The starting design is a nanobody against a lecithin retinol acyltransferase family protein from Aeromonas, and it sits across a largely hydrophobic helix and the loops on either side.

Target sequence: MPLLQPGDHLVSPRTGYQHHGLYLGDHQVIHYQGFSAGELSGQITITSLAEFCQEHDYHIQHHETRAYNREDSMDRAYSRLGETHYSTLFNNCEHFVLWCIVSPPM

Starting nanobody: QLQLVESGGGLVQAGGSLRLSCTASGSAFFMGWFRQGPGKEREFVASIGIYGDKEYYADSVKGRFTISRDNAKNTLYLQMNSLKSEDTAVYYCAAPELPPGAPVEDHWGKGTRVTVSS

Here is the predicted structure of the unmutated complex.
Amino acid sequence: MPLLQPGDHLVSPRTGYQHHGLYLGDHQVIHYQGFSAGELSGQITITSLAEFCQEHDYHIQHHETRAYNREDSMDRAYSRLGETHYSTLFNNCEHFVLWCIVSPPM
Amino acid sequence: QLQLVESGGGLVQAGGSLRLSCTASGSAFFMGWFRQGPGKEREFVASIGIYGDKEYYADSVKGRFTISRDNAKNTLYLQMNSLKSEDTAVYYCAAPELPPGAPVEDHWGKGTRVTVSS
């Protein structure tokens, strides 16, 4: 039985793709919401865990090695809150969460 | 900043195989292949995550194309088997970059041409 901890990488299935978010504790998830909700679509926002899941299951994606600890990962997530104009070519929600947890060379 | 250079395109007979490469000037979490056929819009072909374990394919290429990446070389590959005339296109490598304090910017290579003759 996995217990949710702040900084966990959450994945919730959808038809034809997976939705990703970062758990903040207190039943809150920060994630990139897609373009399907009209003009407010496509930004990084905080919602409830229930809203993140949208009646689907979720699981915790494990990272063997983190570049940023849980607290630092959450700080990185907050630093991008409200941002728009993420990629239309790649899974934005997964990209955002990976950016918070691991870092490619730059 | 992120630069992508494709290679490996050419003329190949239907049923044949070809391997494309894309070298990146840095690492990206995701890399992918797109293509644009004559008179058509650019379309998704395949993508792969940083760990090489999350491969996604367009339905039209599933079972025929295999995407892979070599993170040590910052290189993306597309193995194309059982090629069809419909696969004729300019193939583009793309990757997102997430600069600090700025929106995501998708980077594209200049493309490599693949022509499949019958």

Numbering runs sequentially along each chain rather than by an antibody scheme. Binder Phe29 and Phe30 lie against target His95 and Leu98 in that helix, and binder Lys54 forms a salt bridge with target Glu94. The binder's CDR3 loop reaches target Arg80 and runs along the target loop from His85 to Phe90. All structures here are modelled, and every effect on binding is a computed judgement of the interface, not a measurement.

The first variant combines Ser27→Met with Pro96→Arg, and predicted binding is reduced. Binder Ser27 originally rests on target Pro104, and Pro96 on target Phe90 and His95. The variant has no reliable pose, and neither swap can be blamed alone, so the start remains the working design.

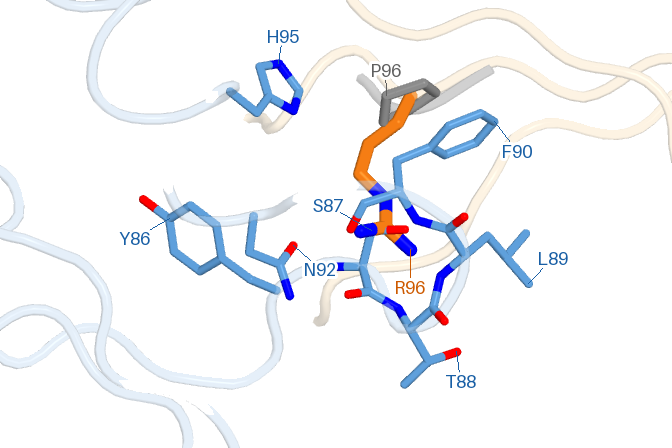
Pro96→Arg overlaid on the earlier pose near target Phe90 and His95, with the old side chain gray, the new one orange and target residues blue. Only one of the repeated predictions is pictured each time, with dashes for its possible hydrogen bonds; the description keeps to bonds found in a majority of the models.

Met31→Tyr is predicted to strengthen binding greatly. Both side chains only graze target Phe90, so the contacts don't explain the gain. Tyr31 joins the working design.

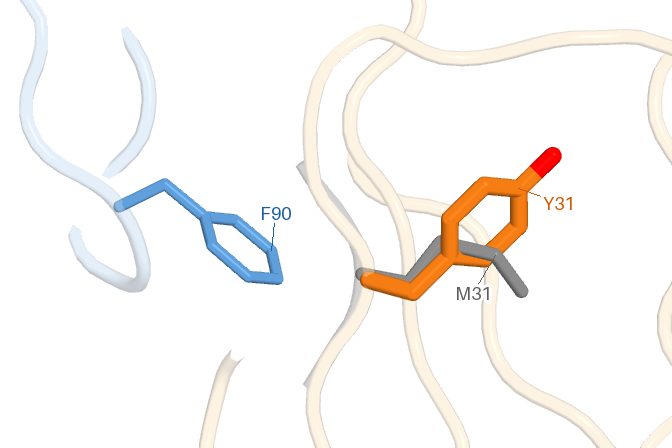
Met31→Tyr beside target Phe90.

With Gly101→Tyr, predicted binding is essentially unchanged. Glycine just brushes target Arg80, and tyrosine finds no lasting partner. Binder Leu98 trades target Arg80 and Trp99 for Pro104, binder Pro99 loses its backbone hydrogen bond to Arg80, and binder Asp106 gains one to the backbone of target Thr88. These shifts may cancel out, and Gly101 stays.

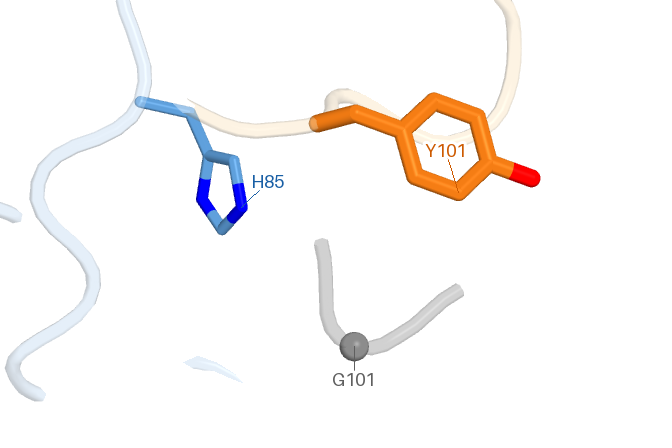
Gly101→Tyr near target His85, with the old binder overlaid on the new pose.

Phe30→Val is expected to hurt badly. The ring packs against target Phe90, Glu94, His95 and Leu98, and with valine the binder cannot be placed confidently. A short, branched side chain probably cannot span that patch.

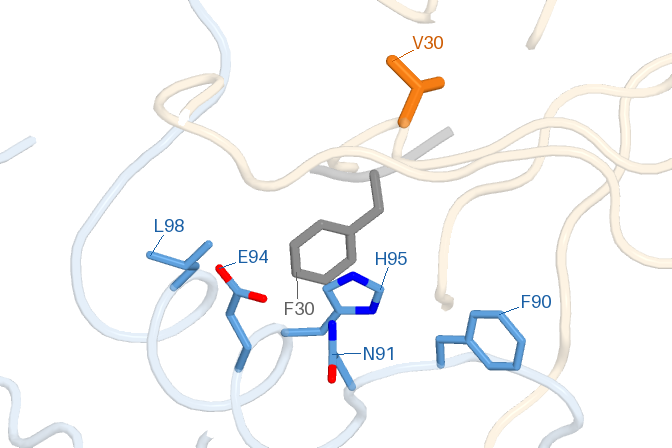
Phe30→Val with target Phe90, Glu94, His95 and Leu98.

For Phe29→Val together with Gly101→Arg, the predicted effect is strongly negative. Binder Phe29 nestles among target His95, Leu98, Trp99, Val102, Ser103 and Pro104, whereas Gly101 hardly meets Arg80. No dependable pose remains. Losing the ring is the likelier cause, though a positive charge near target Arg80 could contribute, and the pair doesn't separate them.

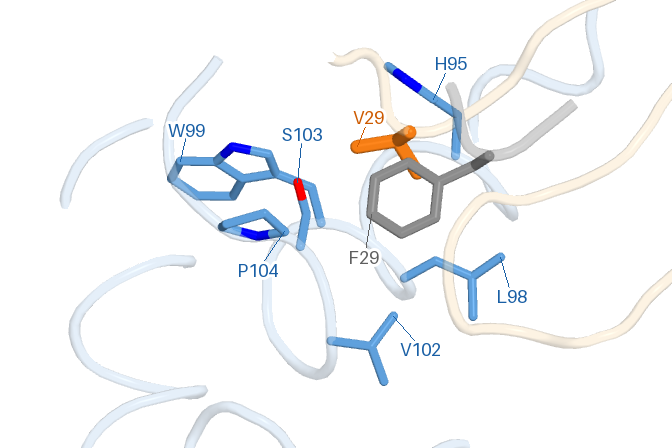
Phe29→Val among target His95, Leu98, Trp99 and Pro104.

Phe30→His is predicted to weaken binding. Histidine still packs against target Phe90, Glu94 and His95 and adds hydrogen bonds to the latter two, but it loses target Leu98. Keeping a flat ring may be why it fares better than valine, yet the polar bonds apparently don't repay the lost hydrophobic packing. Phe30 stays.

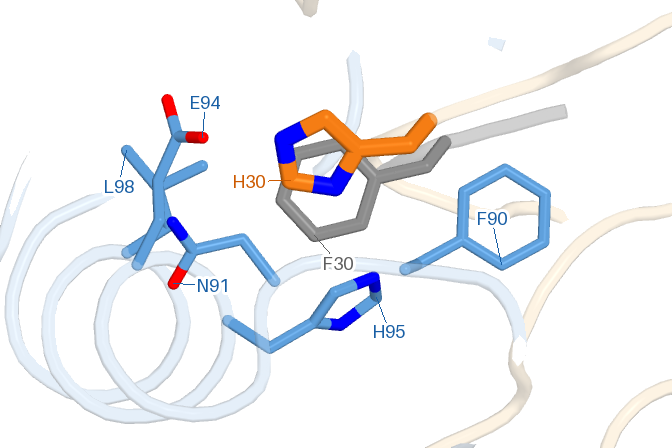
Phe30→His with target Phe90, Glu94, His95 and Leu98.

Predicted binding falls sharply with Asp106→Gly. The aspartate hydrogen-bonds to target Ser87 and lies against both it and Leu89, while the glycine variant has no convincing pose. Removing the side chain probably costs a polar anchor and loosens this end of CDR3.

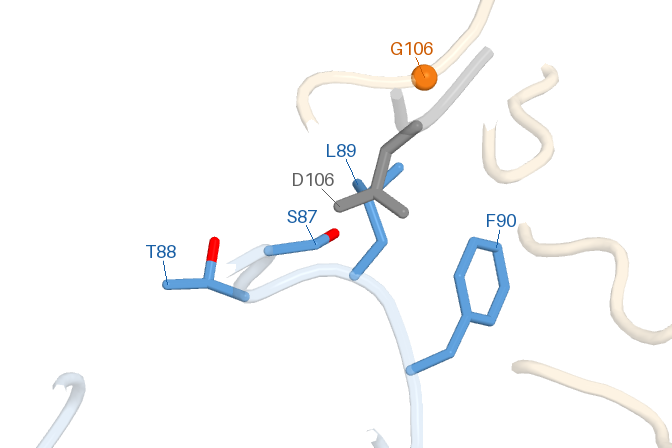
Asp106→Gly beside target Ser87 and Leu89.

Pro96→Glu is predicted to be highly deleterious. Proline sits against the rings of target Phe90 and His95, and glutamate leaves the binder's placement uncertain. A flexible, charged side chain seems a poor substitute for a compact one that also restrains the backbone.

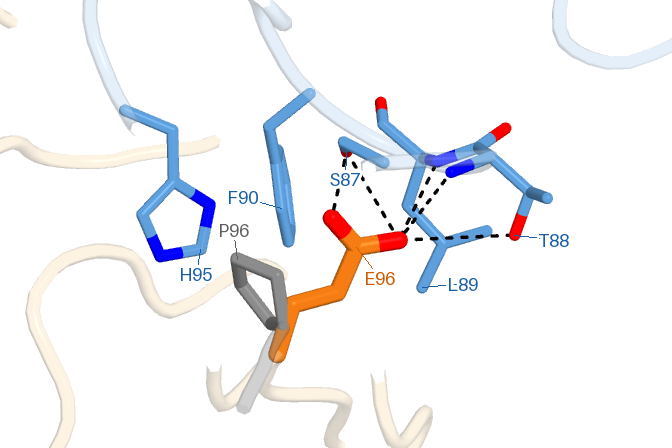
Pro96→Glu near target Phe90 and His95.

Ser27→Phe is expected to weaken binding a great deal. Serine fits against target Pro104, but no trustworthy pose emerges with phenylalanine. Although aromatic rings often stack well on proline, there may be too little room here.

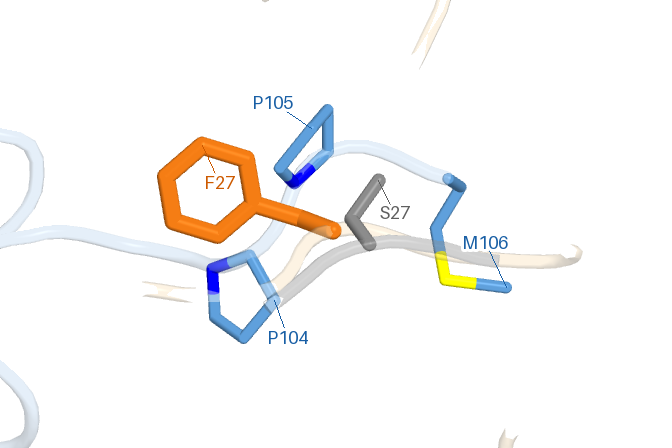
Ser27→Phe beside target Pro104, Pro105 and Met106.

Pairing Ser27→Tyr with Val104→Trp has a large negative predicted effect. Binder Ser27 touches target Pro104, and binder Val104 touches target Tyr86 and Ser87. With both enlarged, the complex has no reliable arrangement, which could reflect crowding at either site.

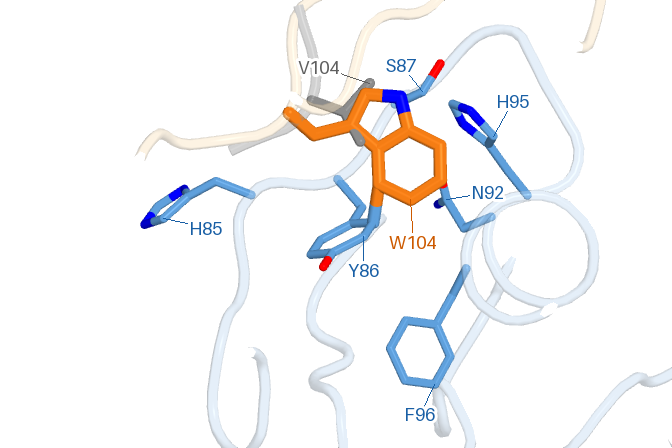
Val104→Trp near target His85, Tyr86 and Ser87.

With Pro96→Asp, predicted binding is reduced. Aspartate hydrogen-bonds to target Ser87 and the Phe90 backbone and packs against Leu89 and Phe90. However, proline's contact with target His95 disappears, as does the packing of binder Asp106 on Ser87. The new bonds may soften the loss relative to glutamate, but the working design keeps proline.

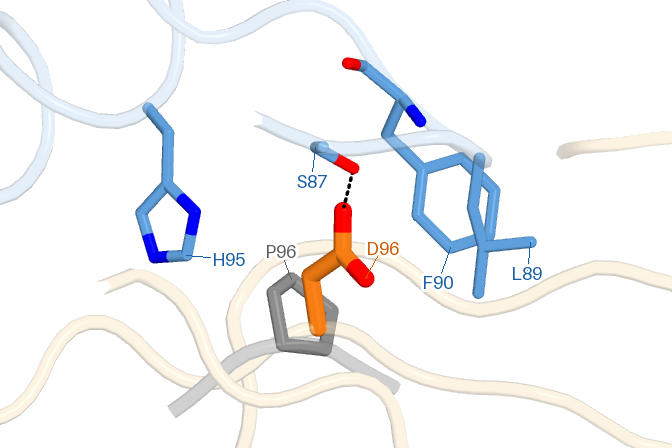
Pro96→Asp with target Ser87, Leu89, Phe90 and His95.

The double swap Pro100→Gly and Pro103→Gly is expected to hurt. Binder position 100 goes from grazing target Arg80 to grazing Glu83 and His85 too, while position 103 loses most of its contact with His85. Binder Pro99 picks up target His95, and binder Leu98 leaves Arg80. A floppier loop may cost more to order on binding, though neither swap is isolated here.

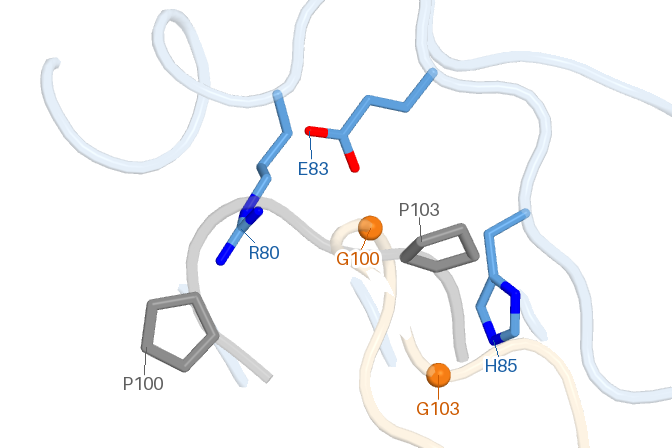
Pro100→Gly and Pro103→Gly near target Arg80, Glu83 and His85, with the old binder overlaid on the new pose.

Pro99→Asp is predicted to be beneficial. The backbone hydrogen bond to target Arg80 goes, and aspartate holds no consistent contact of its own, so the gain may come from the loop resettling. Binder Glu97 gains a backbone hydrogen bond to target His95, binder Leu98 moves from target Arg80 and Trp99 to Pro104, and binder Val104 leaves target Ser87. Asp99 is carried forward alongside Tyr31.

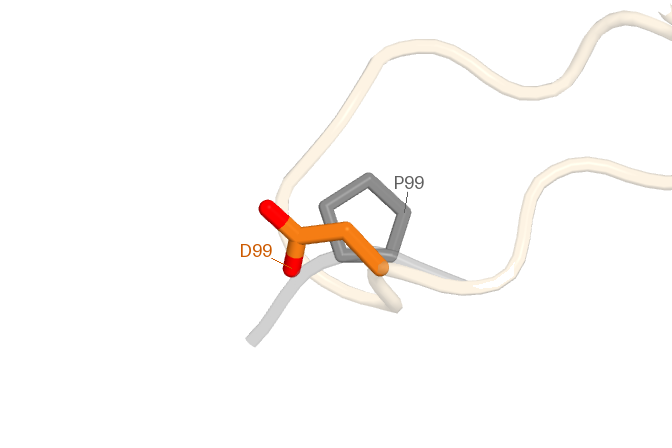
Pro99→Asp, with no target residue close enough to be drawn.

Pro96→Leu greatly reduces predicted binding. Proline's packing on target Phe90 and His95 gives way to an uncertain pose. Since a hydrophobic replacement falls short as the acidic ones do, proline's shape and backbone constraint are probably what count.

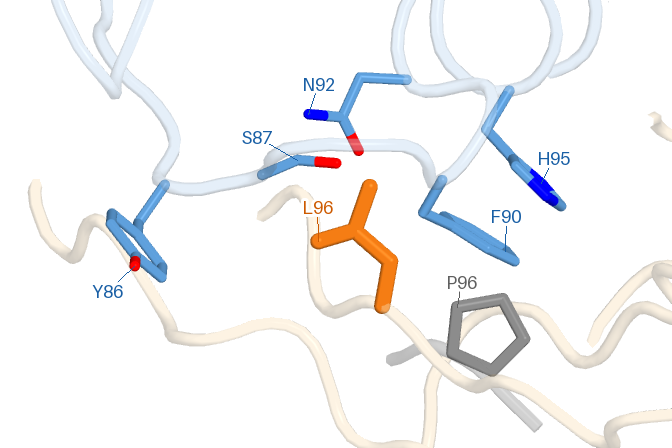
Pro96→Leu near target Tyr86, Phe90 and His95.

Pro100→Gly on its own has a strongly negative predicted effect. In the current working design, Pro100 packs against target Arg80 and Trp99, and glycine yields no dependable pose. This proline only skimmed Arg80 before Asp99 arrived, which may explain why removing it now costs more than the earlier double glycine swap.

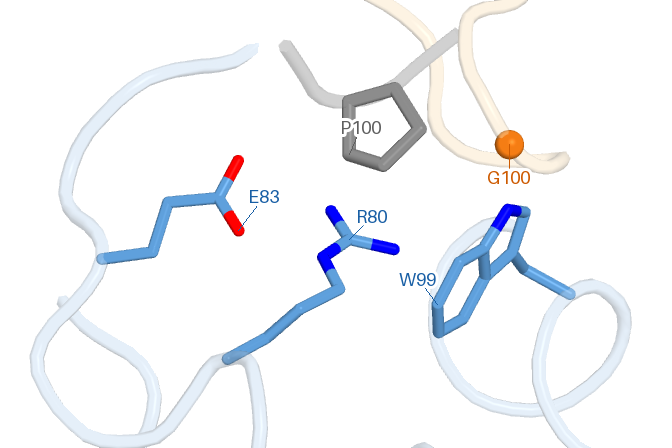
Pro100→Gly overlaid on the earlier pose, with target Arg80, Glu83 and Trp99.

Combining Pro96→Thr with Pro100→Ala is predicted to weaken binding severely. The first proline lies on target Phe90 and His95, the second on target Arg80 and Trp99, and without them the binder has no clear placement. Lost packing and lost rigidity are both plausible, but each swap's share is unknown.

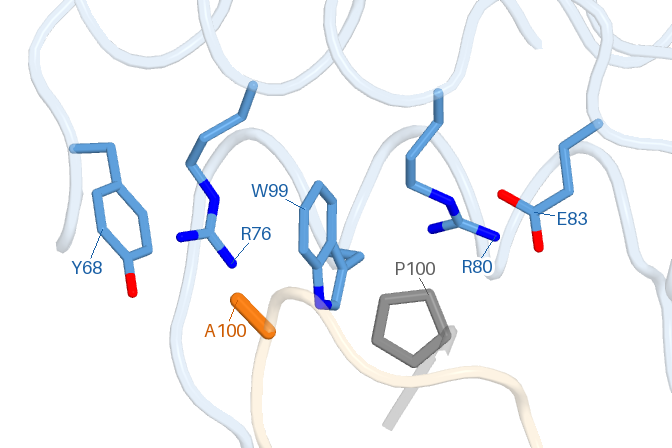
Pro100→Ala overlaid on the earlier pose, near target Arg80, Glu83 and Trp99.

Ser27→Trp is expected to be very deleterious. Serine's contact with target Pro104 again gives way to an unreliable pose. That fits a tight site, since every variant with a larger residue here has fared worse.

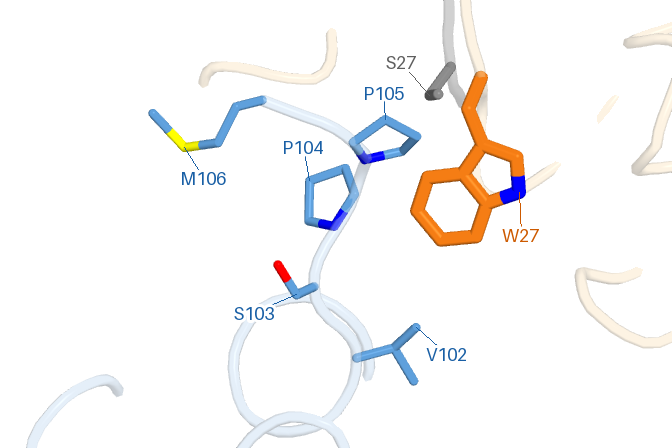
Ser27→Trp beside target Ser103, Pro104 and Pro105.

With Ile50→Ser plus Val104→Asp, predicted binding is improved. Binder Ser50 keeps isoleucine's contact with target Pro105 but not with target Leu98, and binder Asp104 gives up valine's packing on target His85 and Tyr86 without a steady replacement. Binder Ser27 and Tyr51 gain hydrogen bonds to the backbones of target Pro105 and Ser103, respectively, and binder Ser47 meets target Phe90. Meanwhile, binder Ala28 and Tyr31 lose the contacts they had by now formed with target Met106. The benefit may come from this broader reseating, and neither swap can take sole credit. Both are kept.

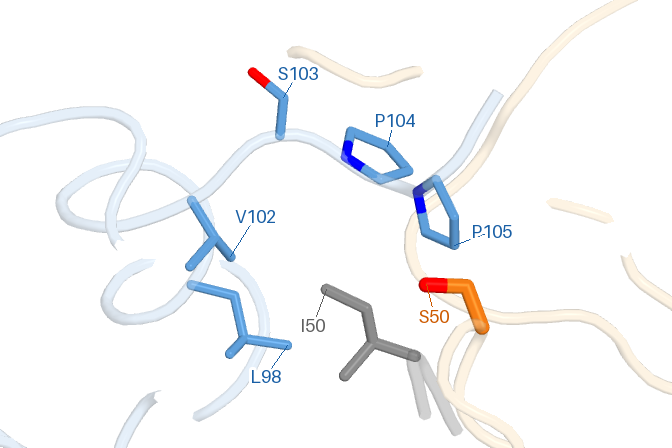
Ile50→Ser near target Leu98, Ser103 and Pro105.

The best design overall carries Met31→Tyr, Ile50→Ser, Pro99→Asp and Val104→Asp. Its predicted binding is far better than that of the start, with moderate confidence in the modelled interface, where binder Asp99 now forms a salt bridge with target Arg80.

Final sequence: QLQLVESGGGLVQAGGSLRLSCTASGSAFFYGWFRQGPGKEREFVASIGSYGDKEYYADSVKGRFTISRDNAKNTLYLQMNSLKSEDTAVYYCAAPELDPGAPDEDHWGKGTRVTVSS

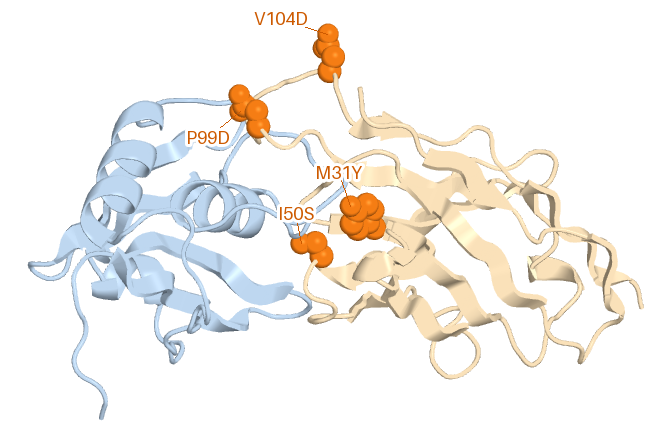
The final complex, with the target pale blue, the binder pale orange and side chains that differ from the start as orange spheres.

For this target, the predictions favor a hydrophobic centre, with binder Phe29 and Phe30 covering the helix around target His95 and Leu98. The evidence is cleanest for Phe30, which was swapped alone. They also favor proline at binder position 96, against target Phe90 and His95, and at 100, against target Arg80 and Trp99 once Asp99 is present.

Around that centre, they favor binder Asp106 bonding to target Ser87, a small Ser27 beside target Pro104, Tyr31, Asp99, and Ser50 with Asp104 as a pair. The salt bridge from binder Lys54 to target Glu94 and the packing of binder Phe34 and Trp108 on target Leu89 appear in both the starting and final designs, though no swap tests them. The changes to avoid, by these predictions, are bulk at binder position 27, smaller or more polar replacements for the central phenylalanines, removal of the Asp106 side chain, and loss of the prolines at 96 and 100.